Nanobody mutations and binding to a DUF600 protein

The target is a DUF600 domain-containing protein from Bacillaceae, possibly a single domain of it: MFSIEQIKYIYCSYEEGLISNDFFYNINGKIVERHKLNDALINVENKDDFSYDTSVVRQKAIVKIINEDIKEMIKLCKEYNREMPTEIKLVYDVKTNKLTTDYKYELVHTIDSDETASSVARRWFEQVKREHI

The starting binder is a nanobody (VHH) of 118 residues: QVQLQESGGGLVQPGGSLRLSCAASGSTFFIIGMGWYRQVPGKERELVATIASNGRTNFADSARGRFTISRGNAKNTVYLQMNNLKPEDTAVYYCWSNRVLFLPRETWGQGTQVTVSS

In silico complex, binder last:
Amino acid sequence: MFSIEQIKYIYCSYEEGLISNDFFYNINGKIVERHKLNDALINVENKDDFSYDTSVVRQKAIVKIINEDIKEMIKLCKEYNREMPTEIKLVYDVKTNKLTTDYKYELVHTIDSDETASSVARRWFEQVKREHI
Amino acid sequence: QVQLQESGGGLVQPGGSLRLSCAASGSTFFIIGMGWYRQVPGKERELVATIASNGRTNFADSARGRFTISRGNAKNTVYLQMNNLKPEDTAVYYCWSNRVLFLPRETWGQGTQVTVSS
């Protein structure tokens, strides 16, 4: 199997009761959209003809897991009288087995009629991509 | 929702070997570690061995050198190879997984009995 240098980036938005998420990856130093994981294998020796599963079915399953966790977090915040974040950015580095999170509690996309949760998530993807030049 | 199913337990004589298997199913995408714990009646559950998603392993002192742990990719399966078994290894062995996303979660199997007796 190839090197397991994989980082998972998870974006979650919870503004005005609406849950939205998106995710993308760093695969061996290349920042790729969730359906383009195999683009990171171009020009890399691949002894086993390995490819990632980028099917819609798998991606929907991942989205479901993320949403289920957000819903449970909302429930726990209510039970313990804690404020629920409006935005969560999560980064999991498989190589180091480290997970980091960044929370916001103010409105992020709702304040600007030209933005959606998706546009904010896209801006983060582009920022991460620029930082890996 | 992760479900863990153990197999491979049983009765063995001292000095013998057993191979435990654990298959994870369900929402496995965010699993960051899997492994084995064991419990003797009347005692707390104790670590035997773990393997992280990056392949790094960890063993209790009592298991180090006699047990190996490995992970199969095809079925989200973890294996515990137990060699040179001793009567004190007699316990219920539980598969364990740790998932971390926004909330940390542990999942446990139902356990498989290992008995080492002459």

The target site combines helical residues, including Arg58, Ile62, Ile65, Ile66 and Asp69, with strand residues such as Lys8, Ile10, Ile88, Leu90 and Tyr92. The binder meets it with all three antigen-binding loops, CDR1 to CDR3. Numbering runs sequentially along each chain and follows no antibody scheme.

All structures and binding effects described here come from computational prediction, and none from experiment. Each variant adds mutations to the parent sequence, meaning the best binder so far, and is compared with it.

1. Ser27→Asp/Phe102→Met is predicted to weaken binding greatly. In the parent sequence, CDR1 Ser27 rests on target Ile65, while CDR3 Phe102 sits among target Cys12, Ile66, Ile70, Ile88 and Leu90. The variant has no reliable bound model. A charge beside Ile65 or a more flexible chain in the hydrophobic pocket could be responsible.

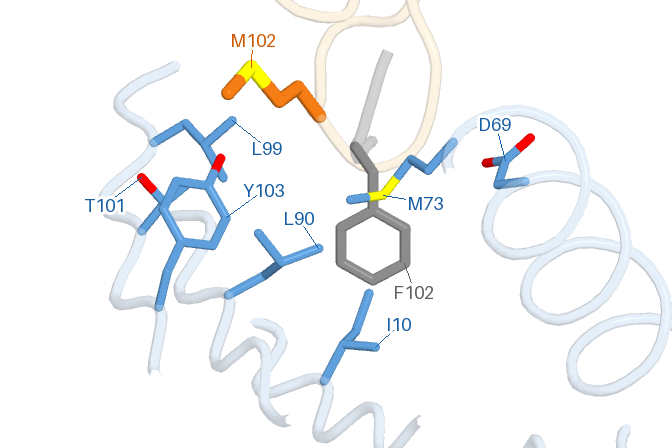
Phe102→Met near target Ile10, Asp69, Met73 and Leu90, with the old side chain gray, the new one orange and target residues blue. Only one of the repeated predictions is pictured each time, with dashes for its possible hydrogen bonds; the text follows the consensus of the predictions, so the two can differ.

2. With Phe102→Glu/Arg105→Lys, predicted affinity decreases sharply. The mutations put a carboxylate at the pocket position and alter a CDR3 residue that forms a salt bridge with target Asp69. Burying a charge is usually costly, but the variant's placement is uncertain and the two effects cannot be separated.

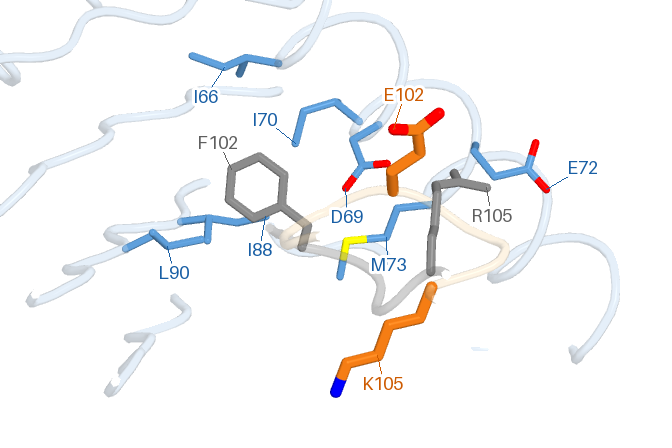
Phe102→Glu/Arg105→Lys laid onto the parent's pose, with target Ile66, Asp69, Ile70 and Ile88.

3. Arg105→Ser alone is predicted to impair binding severely. Serine is short and neutral, so it cannot replace the salt bridge to target Asp69. No dependable complex emerges, which suggests that this charge pair helps hold CDR3 in place.

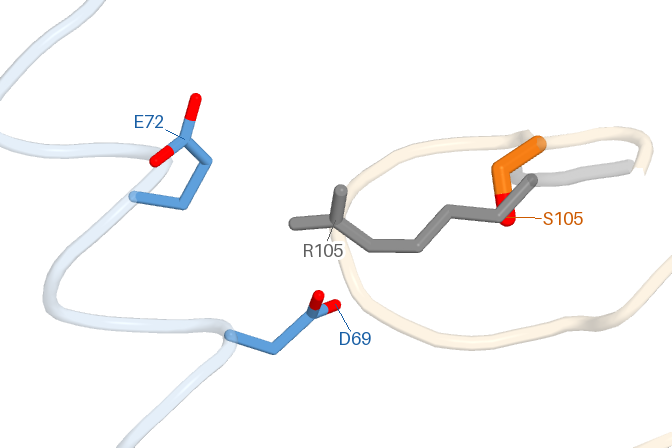
Arg105→Ser with target Asp69 and Glu72.

4. Predicted affinity decreases for Ser27→Leu/Phe102→Tyr. Leucine adds bulk beside target Ile65, and tyrosine brings a hydroxyl to a pocket offering few hydrogen-bond partners. Either might be unfavorable, but the pose is too uncertain to show new contacts.

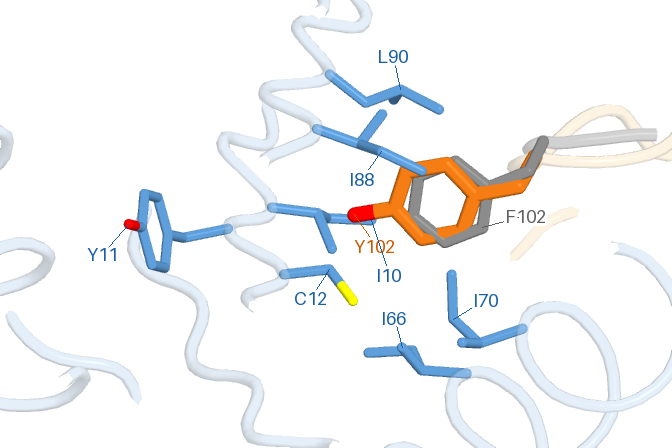
Phe102→Tyr with target Cys12, Ile66, Ile70, Ile88 and Leu90.

5. Ala52→Thr/Leu103→Ala is predicted to weaken binding markedly. In the parent sequence, CDR2 Ala52 only grazes target Asn97, whereas CDR3 Leu103 lies against target Glu72, Met73 and Leu76. Losing the leucine's packing is a plausible cause, although threonine may contribute and the variant cannot be placed with confidence.

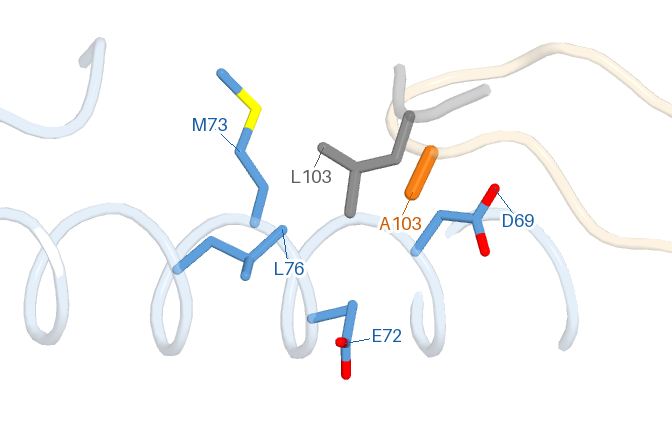
Leu103→Ala with target Asp69, Glu72, Met73 and Leu76.

6. Ala52→Ile/Phe102→Leu is predicted to strengthen binding. Ile52 packs against target Asn97, which alanine hardly reached. Leu102 occupies the pocket at target Cys12, Ile70 and Ile88 and keeps the backbone hydrogen bond from this position to Asp69. The gain may reflect added CDR2 packing, a better pocket fit or both. This variant becomes the parent sequence.

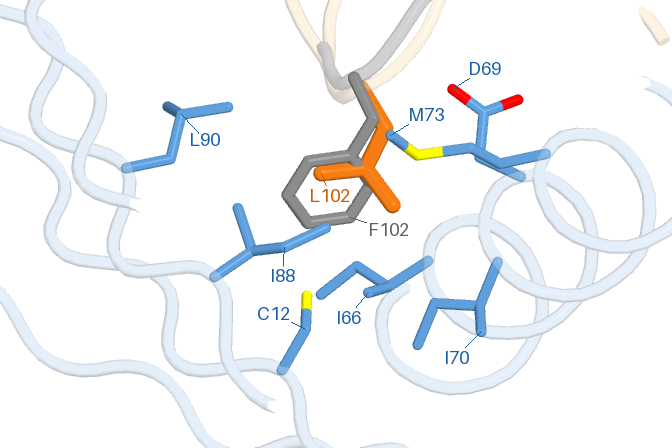
Phe102→Leu with target Cys12, Asp69, Ile70 and Ile88.

7. With Ile32→Val, predicted affinity increases. This CDR1 position contacts target Tyr92 both before and after, so the contacts do not explain the gain. Valine, one carbon smaller, may simply fit more easily beside the ring. The mutation is carried forward.

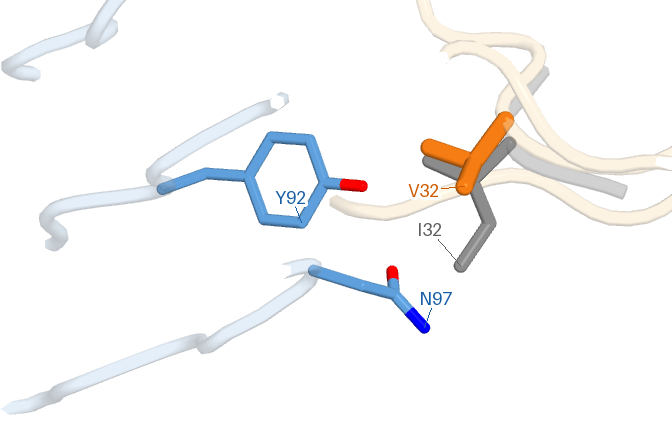
Ile32→Val with target Tyr92 and Asn97.

8. Phe29→Asp/Pro104→Tyr is predicted to improve binding. CDR1 Phe29 lies against target Lys8, Tyr25, Arg58 and Ile62. Asp29 retains the Ile62 contact, forms a salt bridge with Arg58 and makes a backbone hydrogen bond to Lys8. Binder Phe30 also gains contact with Lys8, while binder Val100 leaves target Tyr92. An acid plausibly suits this basic patch. CDR3 position 104 has no lasting contact in either form, but it could contribute through loop shape. Both mutations enter the parent sequence.

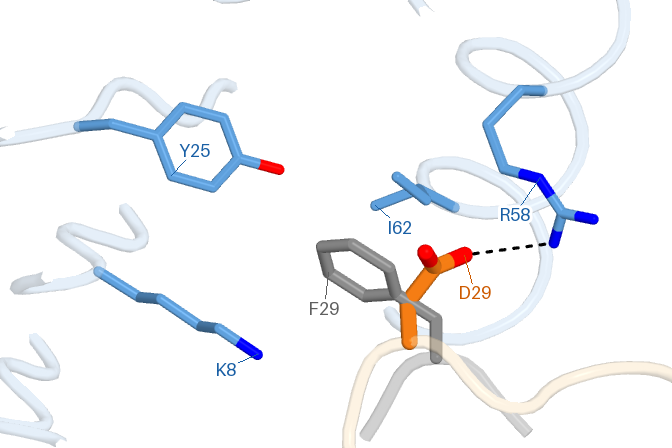
Phe29→Asp with target Lys8, Tyr25, Arg58 and Ile62.

9. Ser53→Leu leaves predicted affinity essentially unchanged. The CDR2 serine only brushes target Tyr92 and Val94, and leucine makes fuller contact with Val94. An added contact therefore need not bring a benefit, and the parent sequence keeps serine.

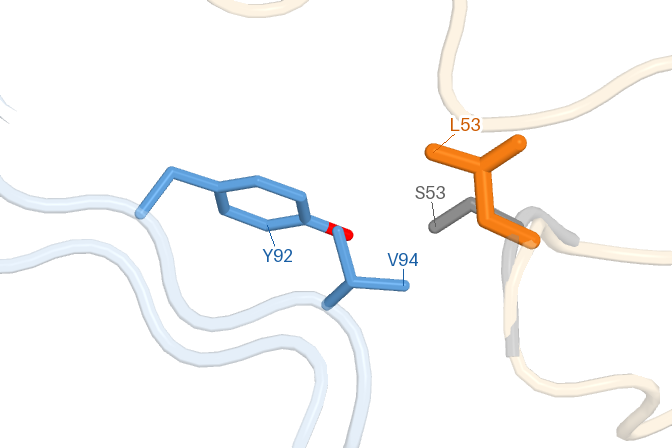
Ser53→Leu with target Tyr92 and Val94.

10. For Asp29→Ala/Leu101→Ile, predicted affinity decreases. Ala29 preserves the backbone hydrogen bond to target Lys8 but loses the salt bridge with Arg58. In CDR3, Ile101 still touches target Ile65 and Ile66 but gives up leucine's contact with Asp69. Either loss could account for the result.

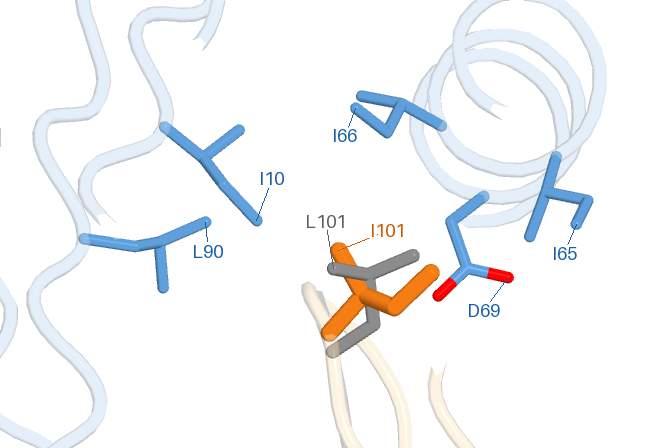
Leu101→Ile with target Ile65, Ile66 and Asp69.

11. Ser53→Ala/Leu103→Arg is predicted to impair binding greatly. Position 53 remains at the margin of the interface. Arg103 keeps contact with target Glu72 but loses the packing against Asp69 and Leu76 and the backbone hydrogen bond to Asp69. Binder Leu101 also slips off target Ile65. Despite the nearby acids, position 103 appears better served by a nonpolar side chain.

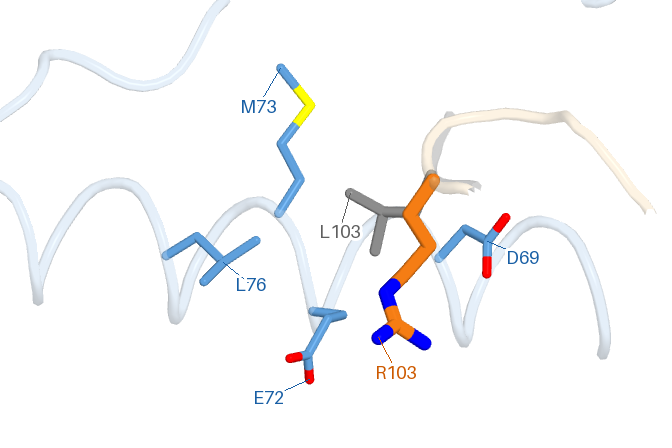
Leu103→Arg with target Asp69, Glu72, Met73 and Leu76.

12. Val32→Ile/Arg99→Asn is predicted to weaken binding. Position 32 still meets target Tyr92, but CDR3 Asn99 loses arginine's salt bridge with target Asp69, and binder Phe30 parts from target Lys8. Because the first mutation reverses the gain of variant 7, the cost of losing the salt bridge itself is unresolved.

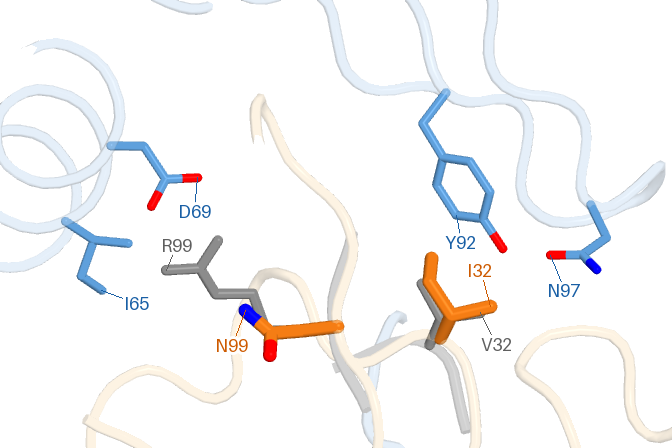
Val32→Ile/Arg99→Asn with target Ile65, Asp69, Tyr92 and Asn97.

13. With Leu101→Glu, predicted affinity decreases steeply. Glutamate gains a salt bridge to target Lys8 and still touches Ile65, but no longer meets Ile66 or Asp69. Binder Asp29 loses its hydrogen bond to Lys8 and its contact with target Ile62, and binder Ser27 leaves Ile65. The new charge pair seems poor compensation for lost hydrophobic packing and a disturbed CDR1.

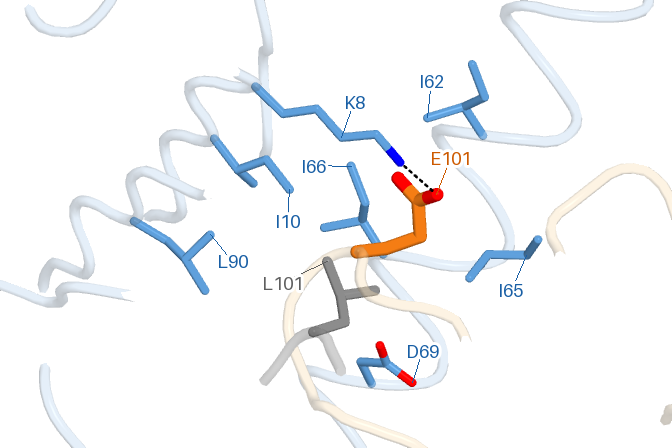
Leu101→Glu with target Lys8, Ile62, Ile65, Ile66 and Asp69.

14. Leu101→Phe/Leu103→Lys is predicted to weaken binding severely. In the parent sequence, these leucines cover helical target residues from Ile65 to Leu76. The variant yields no trustworthy pose, so crowding by the ring at 101 and an ill-suited charge at 103 remain conjectures.

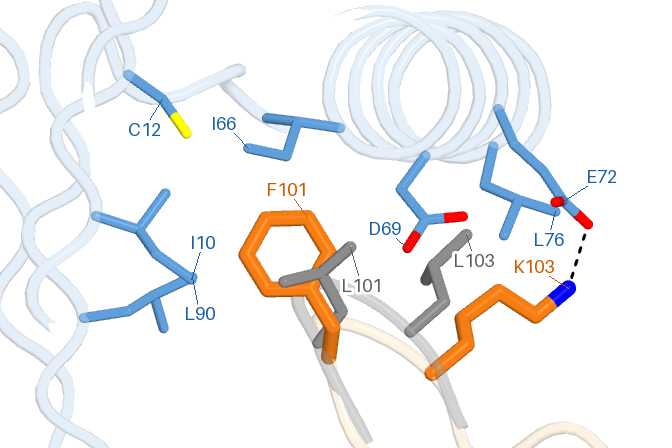
Leu101→Phe/Leu103→Lys with target Ile66, Asp69, Glu72 and Leu76.

15. For Asp29→Phe/Phe30→Leu, predicted affinity decreases greatly. Phe29 touches target Ile10, Ile62 and Ile65 but lacks the polar links to Lys8 and Arg58. Phe30 spans target Lys8, Ile10, Ile62, Ile65 and Ile66, whereas Leu30 reaches only Lys8. A ring at 29 apparently cannot replace the combination of an acid at 29 and a ring at 30.

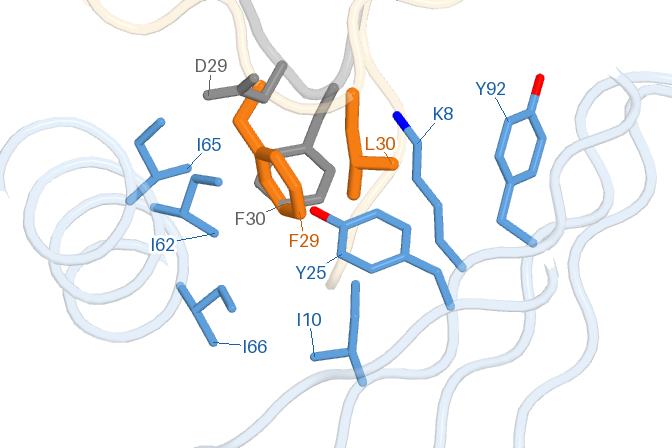
Asp29→Phe/Phe30→Leu with target Lys8, Ile10, Ile62, Ile65 and Ile66.

16. Gly26→Leu is predicted to impair binding. Neither residue at this CDR1 position makes stable contact with the target. Binder Asp29 gains a hydrogen bond to target Tyr25, but binder Ser27 and Leu101 both lose target Ile65. The effect is probably indirect, since glycine permits backbone shapes that leucine resists.

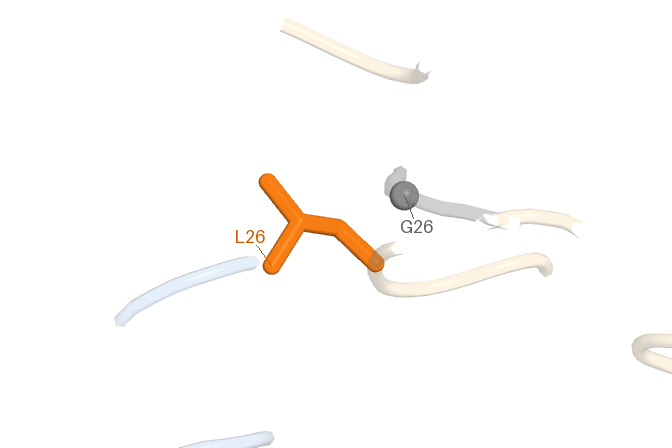
Gly26→Leu, with no target residue near enough to be drawn.

17. Asp29→Glu/Leu103→Pro is predicted to weaken binding drastically. Glutamate keeps the charge that pairs with target Arg58 but lengthens the side chain. Proline restricts the backbone and lacks an amide hydrogen, so it may disrupt the hydrogen bond to target Asp69 as well as leucine's packing. Without a reliable complex, neither explanation can be confirmed.

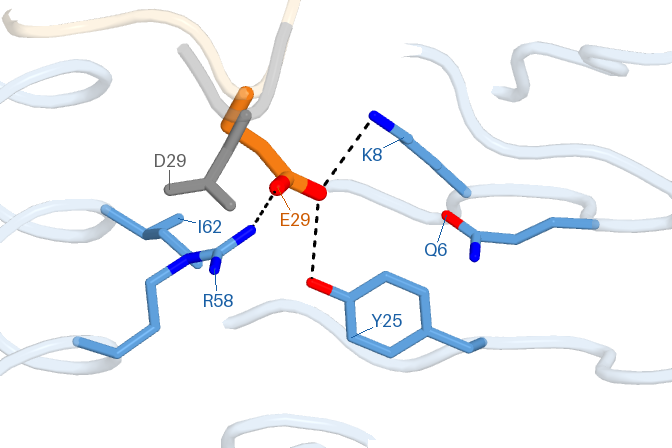
Asp29→Glu with target Lys8, Tyr25, Arg58 and Ile62.

The best design is variant 8, which carries Phe29→Asp/Ile32→Val/Ala52→Ile/Phe102→Leu/Pro104→Tyr relative to the start. Its predicted binding is far stronger than that of the starting nanobody, and its interface is modelled with confidence.

Its sequence is: QVQLQESGGGLVQPGGSLRLSCAASGSTDFIVGMGWYRQVPGKERELVATIISNGRTNFADSARGRFTISRGNAKNTVYLQMNNLKPEDTAVYYCWSNRVLLLYRETWGQGTQVTVSS

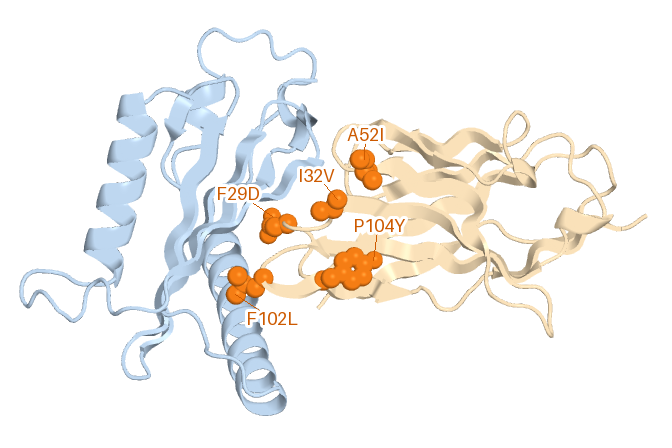
The final complex, with the target pale blue, the binder pale orange and the side chains that differ from the start as orange spheres.

Against this target, the predictions favor a hydrophobic CDR3 flanked by positive charges. Binder Leu101 covers target Ile65 and Ile66, Leu102 fills the pocket lined by Cys12, Ile70, Ile88 and Leu90, and Leu103 reaches Glu72 and Leu76. Target Asp69 is the polar hub, engaging the backbone of binder residues 102 and 103 and the side chains of Arg99 and Arg105. Of the two arginines, only Arg105 is tested in isolation.

In CDR1, the predictions favor glycine at 26, aspartate at 29 facing target Arg58, phenylalanine at 30 over the target's isoleucine cluster, and valine at 32 beside target Tyr92. In CDR2, isoleucine at 52 supplies packing against target Asn97, while leucine at 53 makes little difference. The preferences at 29, 30, 52, 102 and 103 rest on paired mutations and are less certain, as is any role for Tyr104. The changes to avoid are charged side chains at 101 to 103, alanine or proline at 103, loss of Arg105, and new salt bridges made at the expense of existing packing.